# Recognizing the MAM domain of ALK with a helical minibinder

A binding site built largely from β-strands poses a mixed chemical problem: a partner must cover exposed nonpolar side chains while accommodating the charges among them. On the MAM domain of the human ALK receptor tyrosine kinase, leucine, isoleucine, methionine and proline share such a surface with arginine and glutamate.

Target sequence: LECSFDFPCELEYSPPLHDLRNQSWSWRRIPSEEASQMDLLDGPGAERSKEMPRGSFLLLNTSADSKHTILSPWMRSSSEHCTLAVSVHRHLQPSGRYIAQLLPHNEAAREILLMPTPGKHGWTVLQGRIGRPDNPFRVALEYISSGNRSLSAVDFFALKNCSE

Starting minibinder, 88 residues: GKYKYIDRFKAEQLVFLFDYIAYRRGLPPIVADAFARYIASQRGGDSALEEELAREVGAKSVEELRAFMEKLAREVDELIKKYPEAQQ

Here is the predicted structure of the unmutated complex.
């Protein structure tokens, strides 16, 4: 599963995904060029437009205490190297945080430690080990906001090296 | 090394690890942001922010803030060490 948000993906969103501009309740898929025209200082659109001017990413602009979740479809892994990889943008001001969970069928949820690696132009790639769960599973990426104005962006959501 | 894994990351990247630890400890997101800002200020030699950061995390003094931050930095360093596949 690899989703760059350049096209609709098989991901579920809570709250549901909206395409409407200025919607503060949910993730919105936005072209990089449109996001950069919003004149956000050090914002994800400006940084991504320098690197990938014709792609899209998910954007959330919220000012409330809230929890926003991206949920994978049911997956299986045949490899110990199965890895969640996400590219995210986060301000250093108190705004919110990204938490990942593995949701195996008929088992308790497990937190996935997201380890940062260098990204491009202010984006950070986070990687977390999934391994080879015995049962089918889903993966959740949650953004938990603290009620101040916050900006959250996701450039891709992928499960890598899960077959073999 | 004392902080050999943390020193490989920019402050903005470390916030994601502090997010994880804060979440596990039931601490609010402002604590993770304060950690990242503290690390950035120490690397830049700017200690003027320490009093502000102490207030944000509920420390009674800059000395208490420093002890708190050093303890959590050790926890992060040990966490990275425990998951070696993330040490690329």
């Amino acid at each position: 599963l690899e989703c760059s948000f350049d096209f609709p993906c098989e991901l579920e969103y809570s709250p549901p995904l909206h395409d409407l501009r200025n919607q503060s309740w949910s993730w919105r898929r936005i072209p990089s060029e449109e996001a950069s025209q919003m004149d956000l200082l050090d914002g994800p659109g400006a940084e991504r437009s320098k690197e990938m001017p014709r792609g899209s990413f998910l954007l959330l602009n919220t000012s409330a205490d809230s929890k926003h979740t991206i949920l994978s479809p049911w997956m299986r892994s045949s490899s110990e190297h199965c890895t969640l990889a996400v590219s995210v943008h986060r301000h250093l001001q108190p705004s919110g945080r990204y938490i990942a969970q593995l949701l195996p069928h008929n088992e308790a949820a497990r937190e996935i430690l997201l380890m940062p690696t260098p990204g491009k132009h202010g984006w950070t790639v986070l990687q977390g080990r999934i391994g080879r769960p015995d049962n089918p599973f889903r993966v959740a990426l949650e953004y938990i906001s603290s009620g101040n104005r916050s900006l959250s962006a996701v450039d891709f959501f992928a499960l890598k090296n899960c077959s073999e | 090394g004392k902080y050999k894994y943390i020193d490989r990351f920019k402050a903005e990247q470390l916030v994601f690890l502090f997010d994880y630890i804060a979440y596990r400890r039931g601490l609010p997101p402002i604590v993770a942001d304060a950690f990242a800002r503290y690390i950035a200020s120490q690397r830049g030699g700017d200690s003027a922010l320490e009093e502000e950061l102490a207030r944000e995390v509920g420390a009674k003094s800059v000395e208490e803030l420093r002890a708190f931050m050093e303890k959590l930095a050790r926890e992060v360093d040990e966490l990275i060490k425990k998951y070696p596949e993330a040490q690329q």

All structures and binding changes here come from a computational assessment of predicted interfaces, not from measurement. Each round mutates the current lead, the best binder design so far.

## The first two helices and the C-terminal loop

Round 1 brings glutamine 13 to glutamate, proline 29 to leucine, alanine 48 to serine and lysine 82 to glutamate: the prediction is a better binder. In helix 2, Leu29 covers target Ser95, Gly96 and Arg97, where proline met Arg97 and Ser146. Glu13 still rests on target Pro116, and Ser48 makes no lasting contact. Glu82 grazes target Arg129, which binder Tyr83 now meets. Leucine's reach and the charge reversal near an arginine may both help. All four mutations carry forward.

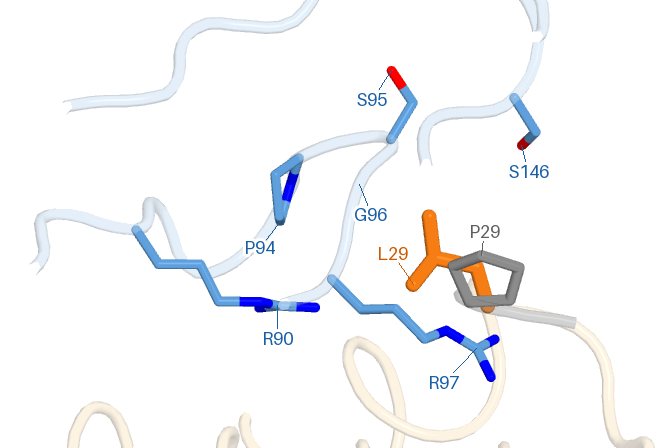
Proline 29 to leucine beside target Ser95, Gly96 and Arg97, with the old side chain gray, the new one orange and target residues blue. Dashes in these pictures mark polar contacts in a single prediction; some don't hold up in repeat predictions, and the text doesn't count them.

In round 2, introducing leucine 17 to isoleucine, alanine 32 to serine and glycine 44 to alanine raises the predicted affinity. Ile17, in helix 1, keeps leucine's contacts with target Met115 and Pro116, while Ser32 begins to brush target Arg90 and Arg97. Ala44, off the interface, may steady helix 2. These small contact changes leave the cause unclear. The variant becomes the current lead.

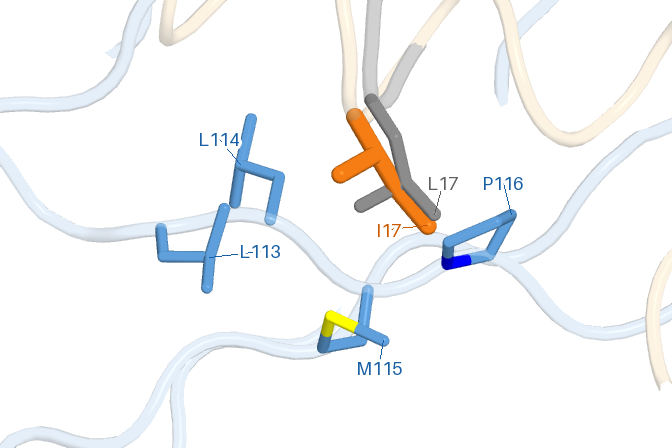
Leucine 17 to isoleucine beside target Met115 and Pro116.

Round 3 applies glutamate 13 to leucine, isoleucine 17 to tyrosine and alanine 86 to tryptophan, yielding a far looser binder in the model. The original residues gather around target Met115 and Pro116. Larger replacements may crowd that patch, but no reliable bound arrangement emerges to show it.

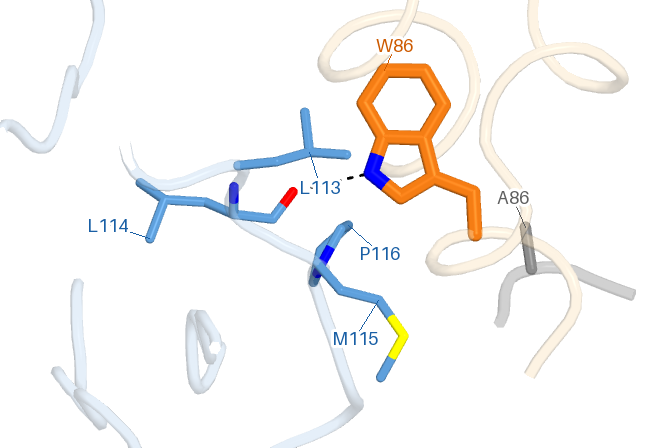
Alanine 86 to tryptophan near target Met115 and Pro116, with the old binder laid onto the new pose.

Round 4's variant, aspartate 33 to isoleucine with alanine 86 to tyrosine, is predicted to bind more strongly than the current lead. Position 33 in helix 2 trades a salt bridge to target Arg90, and contacts with Leu92 and Gln93, for nonpolar packing against Pro94. In the C-terminal loop, Tyr86 keeps alanine's contact with target Met115 and extends to Gln127. Target Arg97 gains a salt bridge from binder Asp19 and a hydrogen bond from Ser32. Either mutation could be responsible, and both are kept.

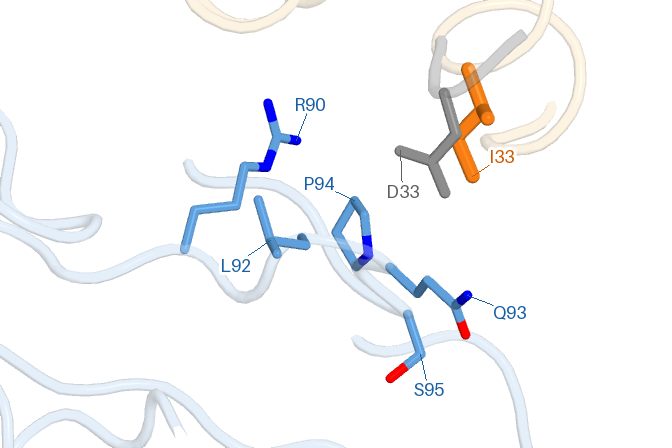
Aspartate 33 to isoleucine beside target Arg90, Leu92, Gln93 and Pro94.

## Helix 1 across the target's strands

In round 5, introducing phenylalanine 16 to isoleucine, arginine 24 to histidine and glutamate 85 to aspartate sharply decreases the predicted affinity. The Phe16 ring spans target Val88, Arg90, Tyr98, Pro116, Thr124 and Leu126, whereas isoleucine reaches only Arg90 and Leu126. His24 hydrogen-bonds to target Glu111, against which arginine packed, and Asp85 preserves the salt bridge to target Arg129. Binder Asp19 loses its bridge to target Arg97, so the cost may be spread over several sites.

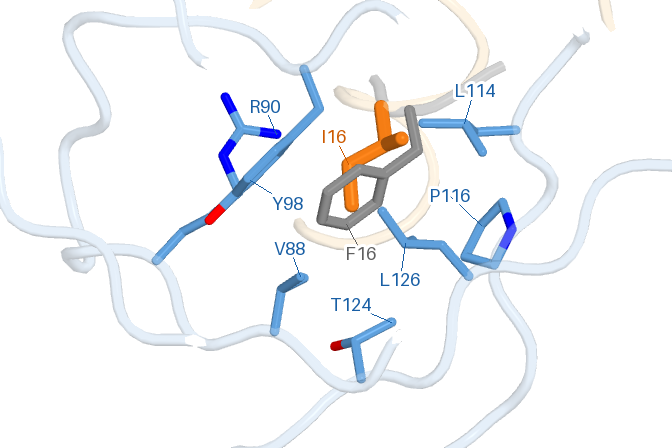
Phenylalanine 16 to isoleucine among target Val88, Arg90, Tyr98 and Leu126.

Round 6 combines alanine 11 to glutamate, isoleucine 17 to valine, tyrosine 23 to histidine and leucine 29 to proline: a much worse binder is expected. His23 keeps tyrosine's contact with target Ile99 but exchanges Ile144 for a hydrogen bond to Glu111. Val17 retains its partners, Pro29 adds target Arg97, and Glu11 has no steady partner. Binder Val15 and Phe16 leave target Arg90, and Asp19 again loses its Arg97 bridge, suggesting that helix 1 sits differently.

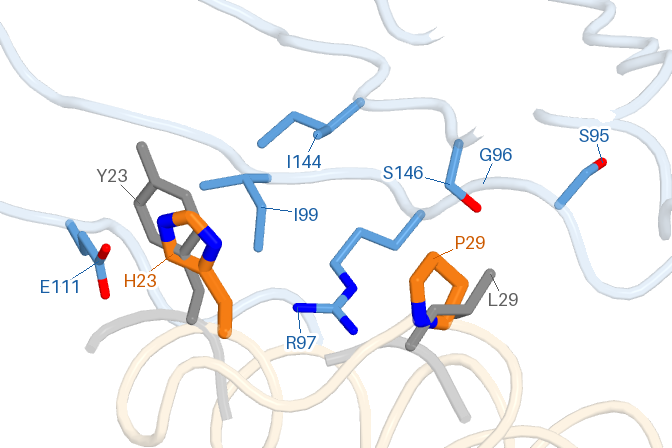
Leucine 29 to proline and tyrosine 23 to histidine near target Gly96, Arg97, Ile99 and Glu111.

In round 7, introducing phenylalanine 16 to isoleucine, tyrosine 23 to histidine, arginine 74 to serine and tyrosine 86 to glutamate leaves the predicted affinity about the same. Ile16 covers a smaller patch of the target, Leu114, Pro116 and Leu126, and His23 keeps only Ile99. Neither Ser74 nor Glu86 holds a contact. New links, from binder Glu12 to target Arg90 and from binder Tyr83 to the backbone of target Gln127, may compensate. The three original aromatics thus appear replaceable in some combinations, although the current lead stays.

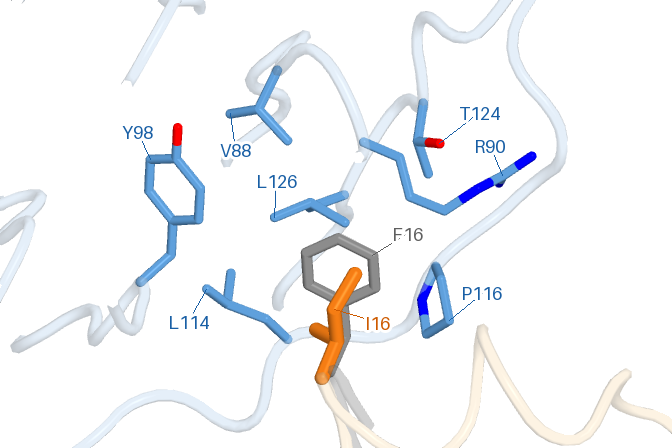
Phenylalanine 16 to isoleucine near target Leu114, Pro116 and Leu126.

## The target's Glu111–Pro116 stretch

Round 8 applies glutamate 13 to valine and glutamate 82 to glutamine, yielding far looser predicted binding. In the current lead, Glu13 lies against target Pro116 and Glu82 skims target Arg129. The variant cannot be placed with confidence, so contacts offer no explanation. Valine's modest helix propensity, or the loss of negative charge facing an arginine-rich site, could contribute.

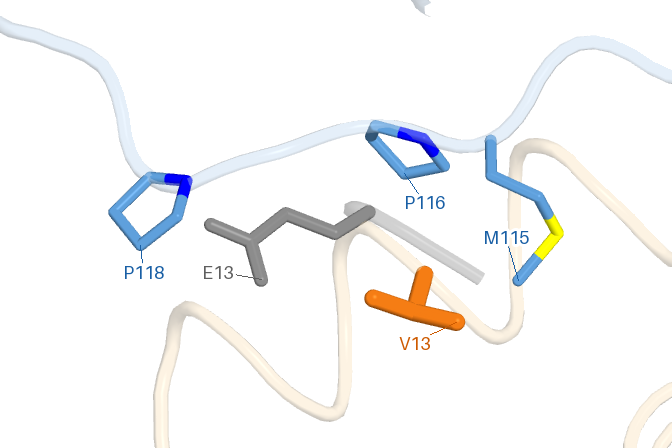
Glutamate 13 to valine beside target Met115, Pro116 and Pro118.

Round 9's variant carries tyrosine 20 to valine, arginine 25 to lysine, proline 84 to glutamate and tyrosine 86 to alanine, and is modelled as a much weaker binder than the current lead. Tyr20, in helix 1, lies along target Glu111, Ile112 and Leu113; valine reaches only Leu113. Ala86 gives up target Met115 and Gln127 for a backbone hydrogen bond to Arg129. Positions 25 and 84 remain unengaged. Reduced coverage may matter, as may the bonds that binder Asp19 and Ser32 lose with target Arg97.

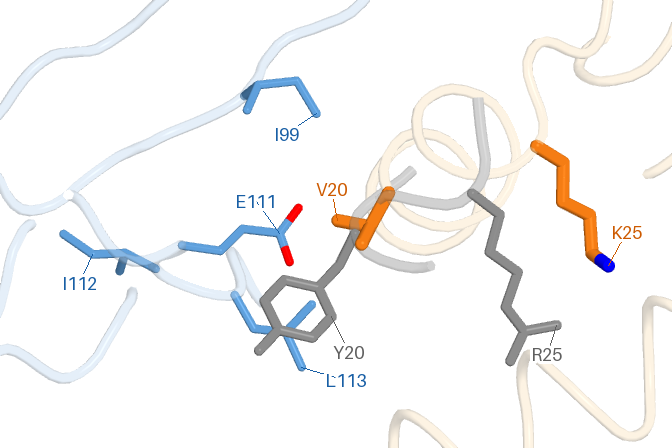
Tyrosine 20 to valine and arginine 25 to lysine, with target Glu111, Ile112 and Leu113.

In round 10, introducing tyrosine 20 to valine, isoleucine 33 to aspartate, glutamate 50 to aspartate and tyrosine 86 to alanine greatly decreases the computed affinity. Val20 misses target Ile112, Ala86 scarcely reaches Met115, and Asp50 stays off the interface. Asp33 adds packing on target Leu92 and Gln93 and a hydrogen bond to the latter's backbone, but binder Pro28 and Ser32 lose their bonds to target Arg97. The tyrosine replacements shared with round 9 are plausible causes, though neither is tested alone.

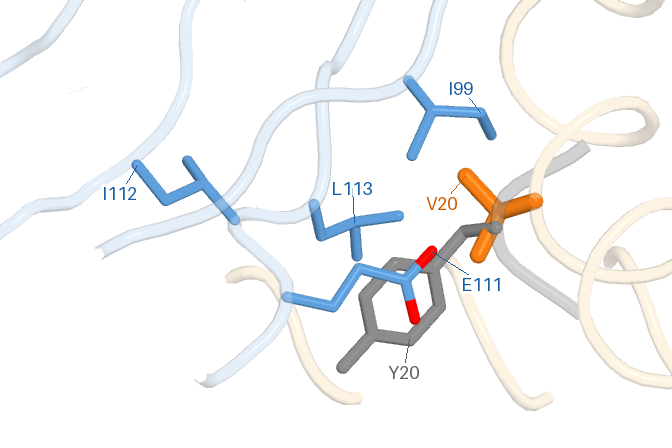
Tyrosine 20 to valine beside target Ile99, Glu111, Ile112 and Leu113.

Round 11 joins glutamate 13 to tyrosine, isoleucine 17 to methionine, tyrosine 23 to valine and tyrosine 86 to glutamine: the model indicates a far worse binder. Tyr13 adds target Met115 and Met17 adds target Leu113. Val23 swaps target Ile144 for Glu111, and Gln86 replaces ring packing with a hydrogen bond to the backbone of target Pro116. Binder Asp19 loses its bridge to target Arg97, so the extra bulk may gain local contacts by displacing the helix.

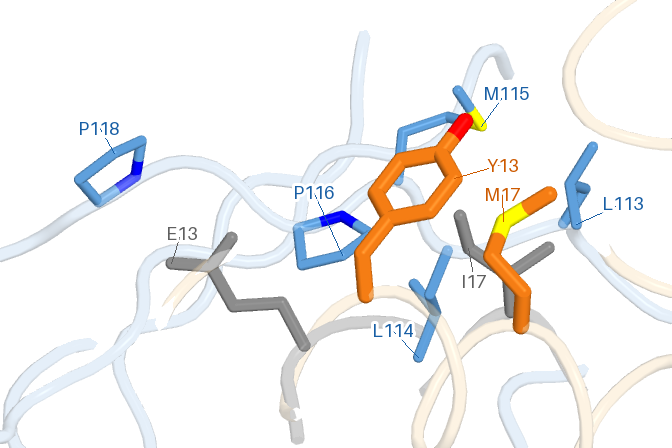
Isoleucine 17 to methionine and glutamate 13 to tyrosine near target Leu113, Met115 and Pro116.

## Around target Arg90 and Arg97

In round 12, introducing valine 15 to methionine, phenylalanine 16 to tryptophan, alanine 22 to tyrosine and tyrosine 23 to methionine steeply lowers the predicted affinity. The original helix 1 residues face target Arg90, Arg97 and their nonpolar neighbours. Three side chains grow, perhaps beyond the space available, but the variant's placement is too uncertain to interpret.

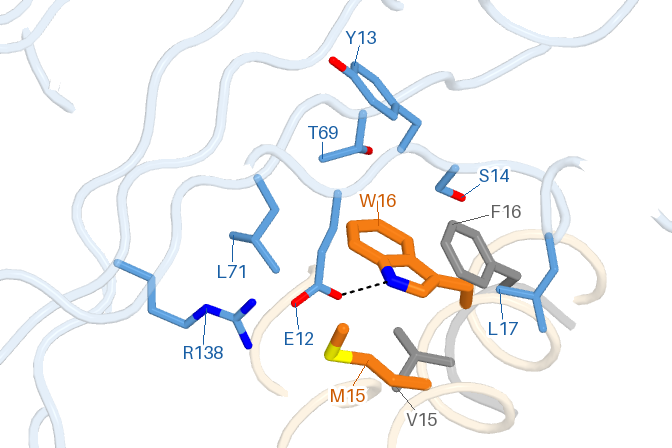
Phenylalanine 16 to tryptophan and valine 15 to methionine, with the old binder laid onto the new pose and target Glu12, Tyr13, Leu71 and Arg138 drawn.

Round 13 applies phenylalanine 16 to tryptophan, leucine 27 to tyrosine and proline 28 to glutamate, yielding a much looser modelled complex. Trp16 meets the same target residues as phenylalanine, yet binder Phe9 and Ile17 lose target Pro116, and Val15 loses Arg90. The larger ring may prop its neighbours away. In the loop after helix 1, Tyr27 preserves a backbone hydrogen bond to target Arg97, while Glu28 loses the one made by proline, possibly because the loop is less rigid.

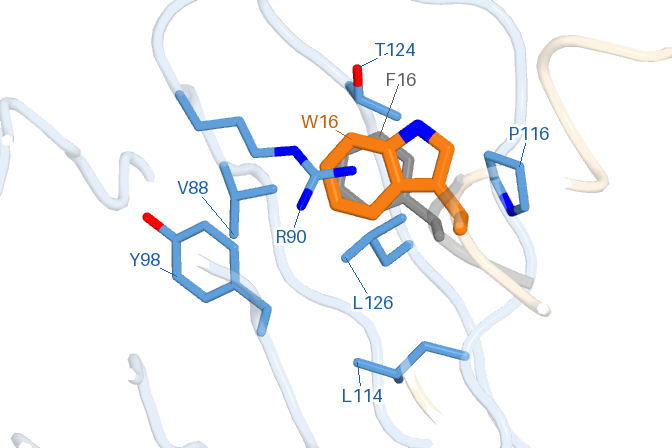
Phenylalanine 16 to tryptophan among target Val88, Arg90, Tyr98, Pro116 and Leu126.

Round 14's variant, tyrosine 20 to glutamine with tyrosine 23 to histidine, is expected to bind far more weakly than the current lead. Gln20 keeps target Leu113 and hydrogen-bonds to the backbone of Tyr98, but releases Glu111 and Ile112. His23 keeps target Ile99 and exchanges Ile144 for Arg97. Binder Phe16 also loses target Arg90 and Thr124. Because His23 is tolerated in round 7, suspicion leans toward position 20, although the accompanying mutations differ.

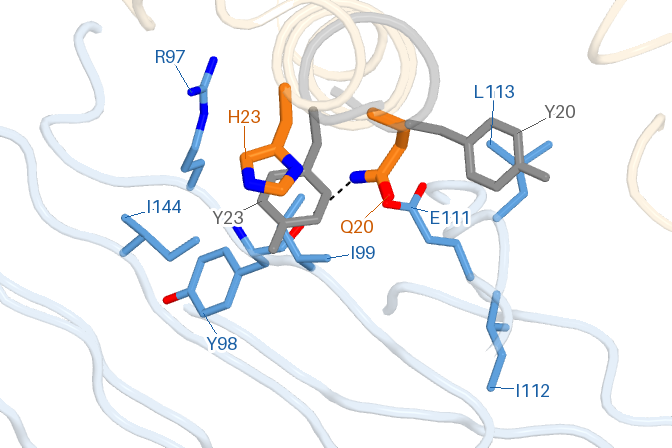
Tyrosine 20 to glutamine and tyrosine 23 to histidine near target Arg97, Tyr98, Ile99 and Leu113.

In round 15, introducing phenylalanine 16 to tyrosine, aspartate 19 to methionine, leucine 29 to tyrosine and tyrosine 83 to phenylalanine greatly decreases the predicted affinity. Methionine cannot reproduce Asp19's salt bridges to target Arg90 and Arg97, and Tyr16 would bring a hydroxyl into a largely nonpolar patch. Without a trustworthy bound structure, both explanations remain conjecture.

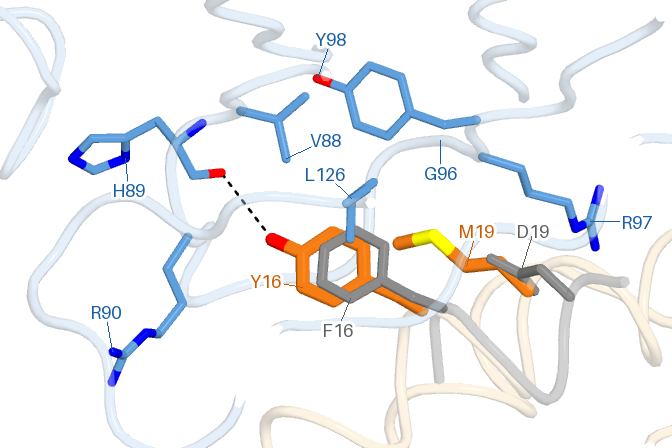
Phenylalanine 16 to tyrosine and aspartate 19 to methionine near target Val88, Arg90, Arg97 and Tyr98.

## The interface as a whole

The best design is the round 4 variant, which accumulates the mutations of rounds 1, 2 and 4. It is predicted to bind far better than the starting design, with moderate confidence in its modelled interface.

Final sequence: GKYKYIDRFKAEELVFIFDYIAYRRGLPLIVSIAFARYIASQRAGDSSLEEELAREVGAKSVEELRAFMEKLAREVDELIKEYPEYQQ

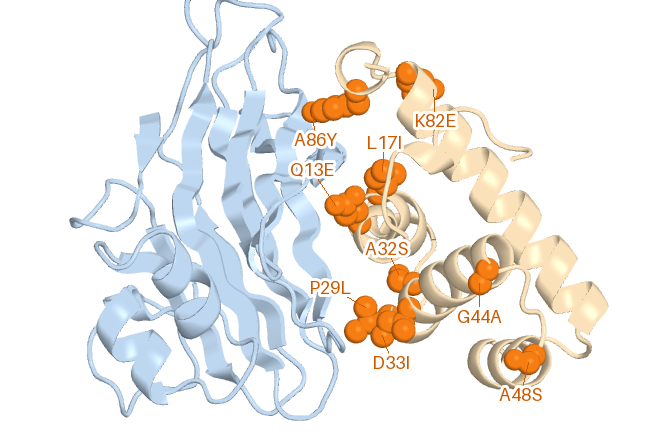
The final complex, with the target pale blue, the binder pale orange and side chains that differ from the start as orange spheres.

The predictions favor broad nonpolar coverage from helix 1: Phe16 over target Val88, Tyr98 and Leu126, an aliphatic residue such as Ile17 on Met115 and Pro116, Tyr20 along Glu111 to Leu113, and Tyr23 on Ile99 and Ile144. Binder Leu29 and Ile33 extend this cover over target Pro94 to Gly96, and Tyr86 carries it to Met115 and Gln127. They also favor polar partners for the target's arginines: acidic Asp19 for Arg90 and Arg97, Ser32 and the backbone at positions 27 and 28 for Arg97, and an acid at position 85 for Arg129.

They disfavor combinations that enlarge Phe16, shrink Tyr20, put a hydrophobic residue in place of Glu13 or loosen the network around target Arg97. Smaller residues at 16, 23 and 86 usually accompany losses, though one combination breaks even. Since every round changes several positions, these preferences are firmer for sets of residues than for any single side chain.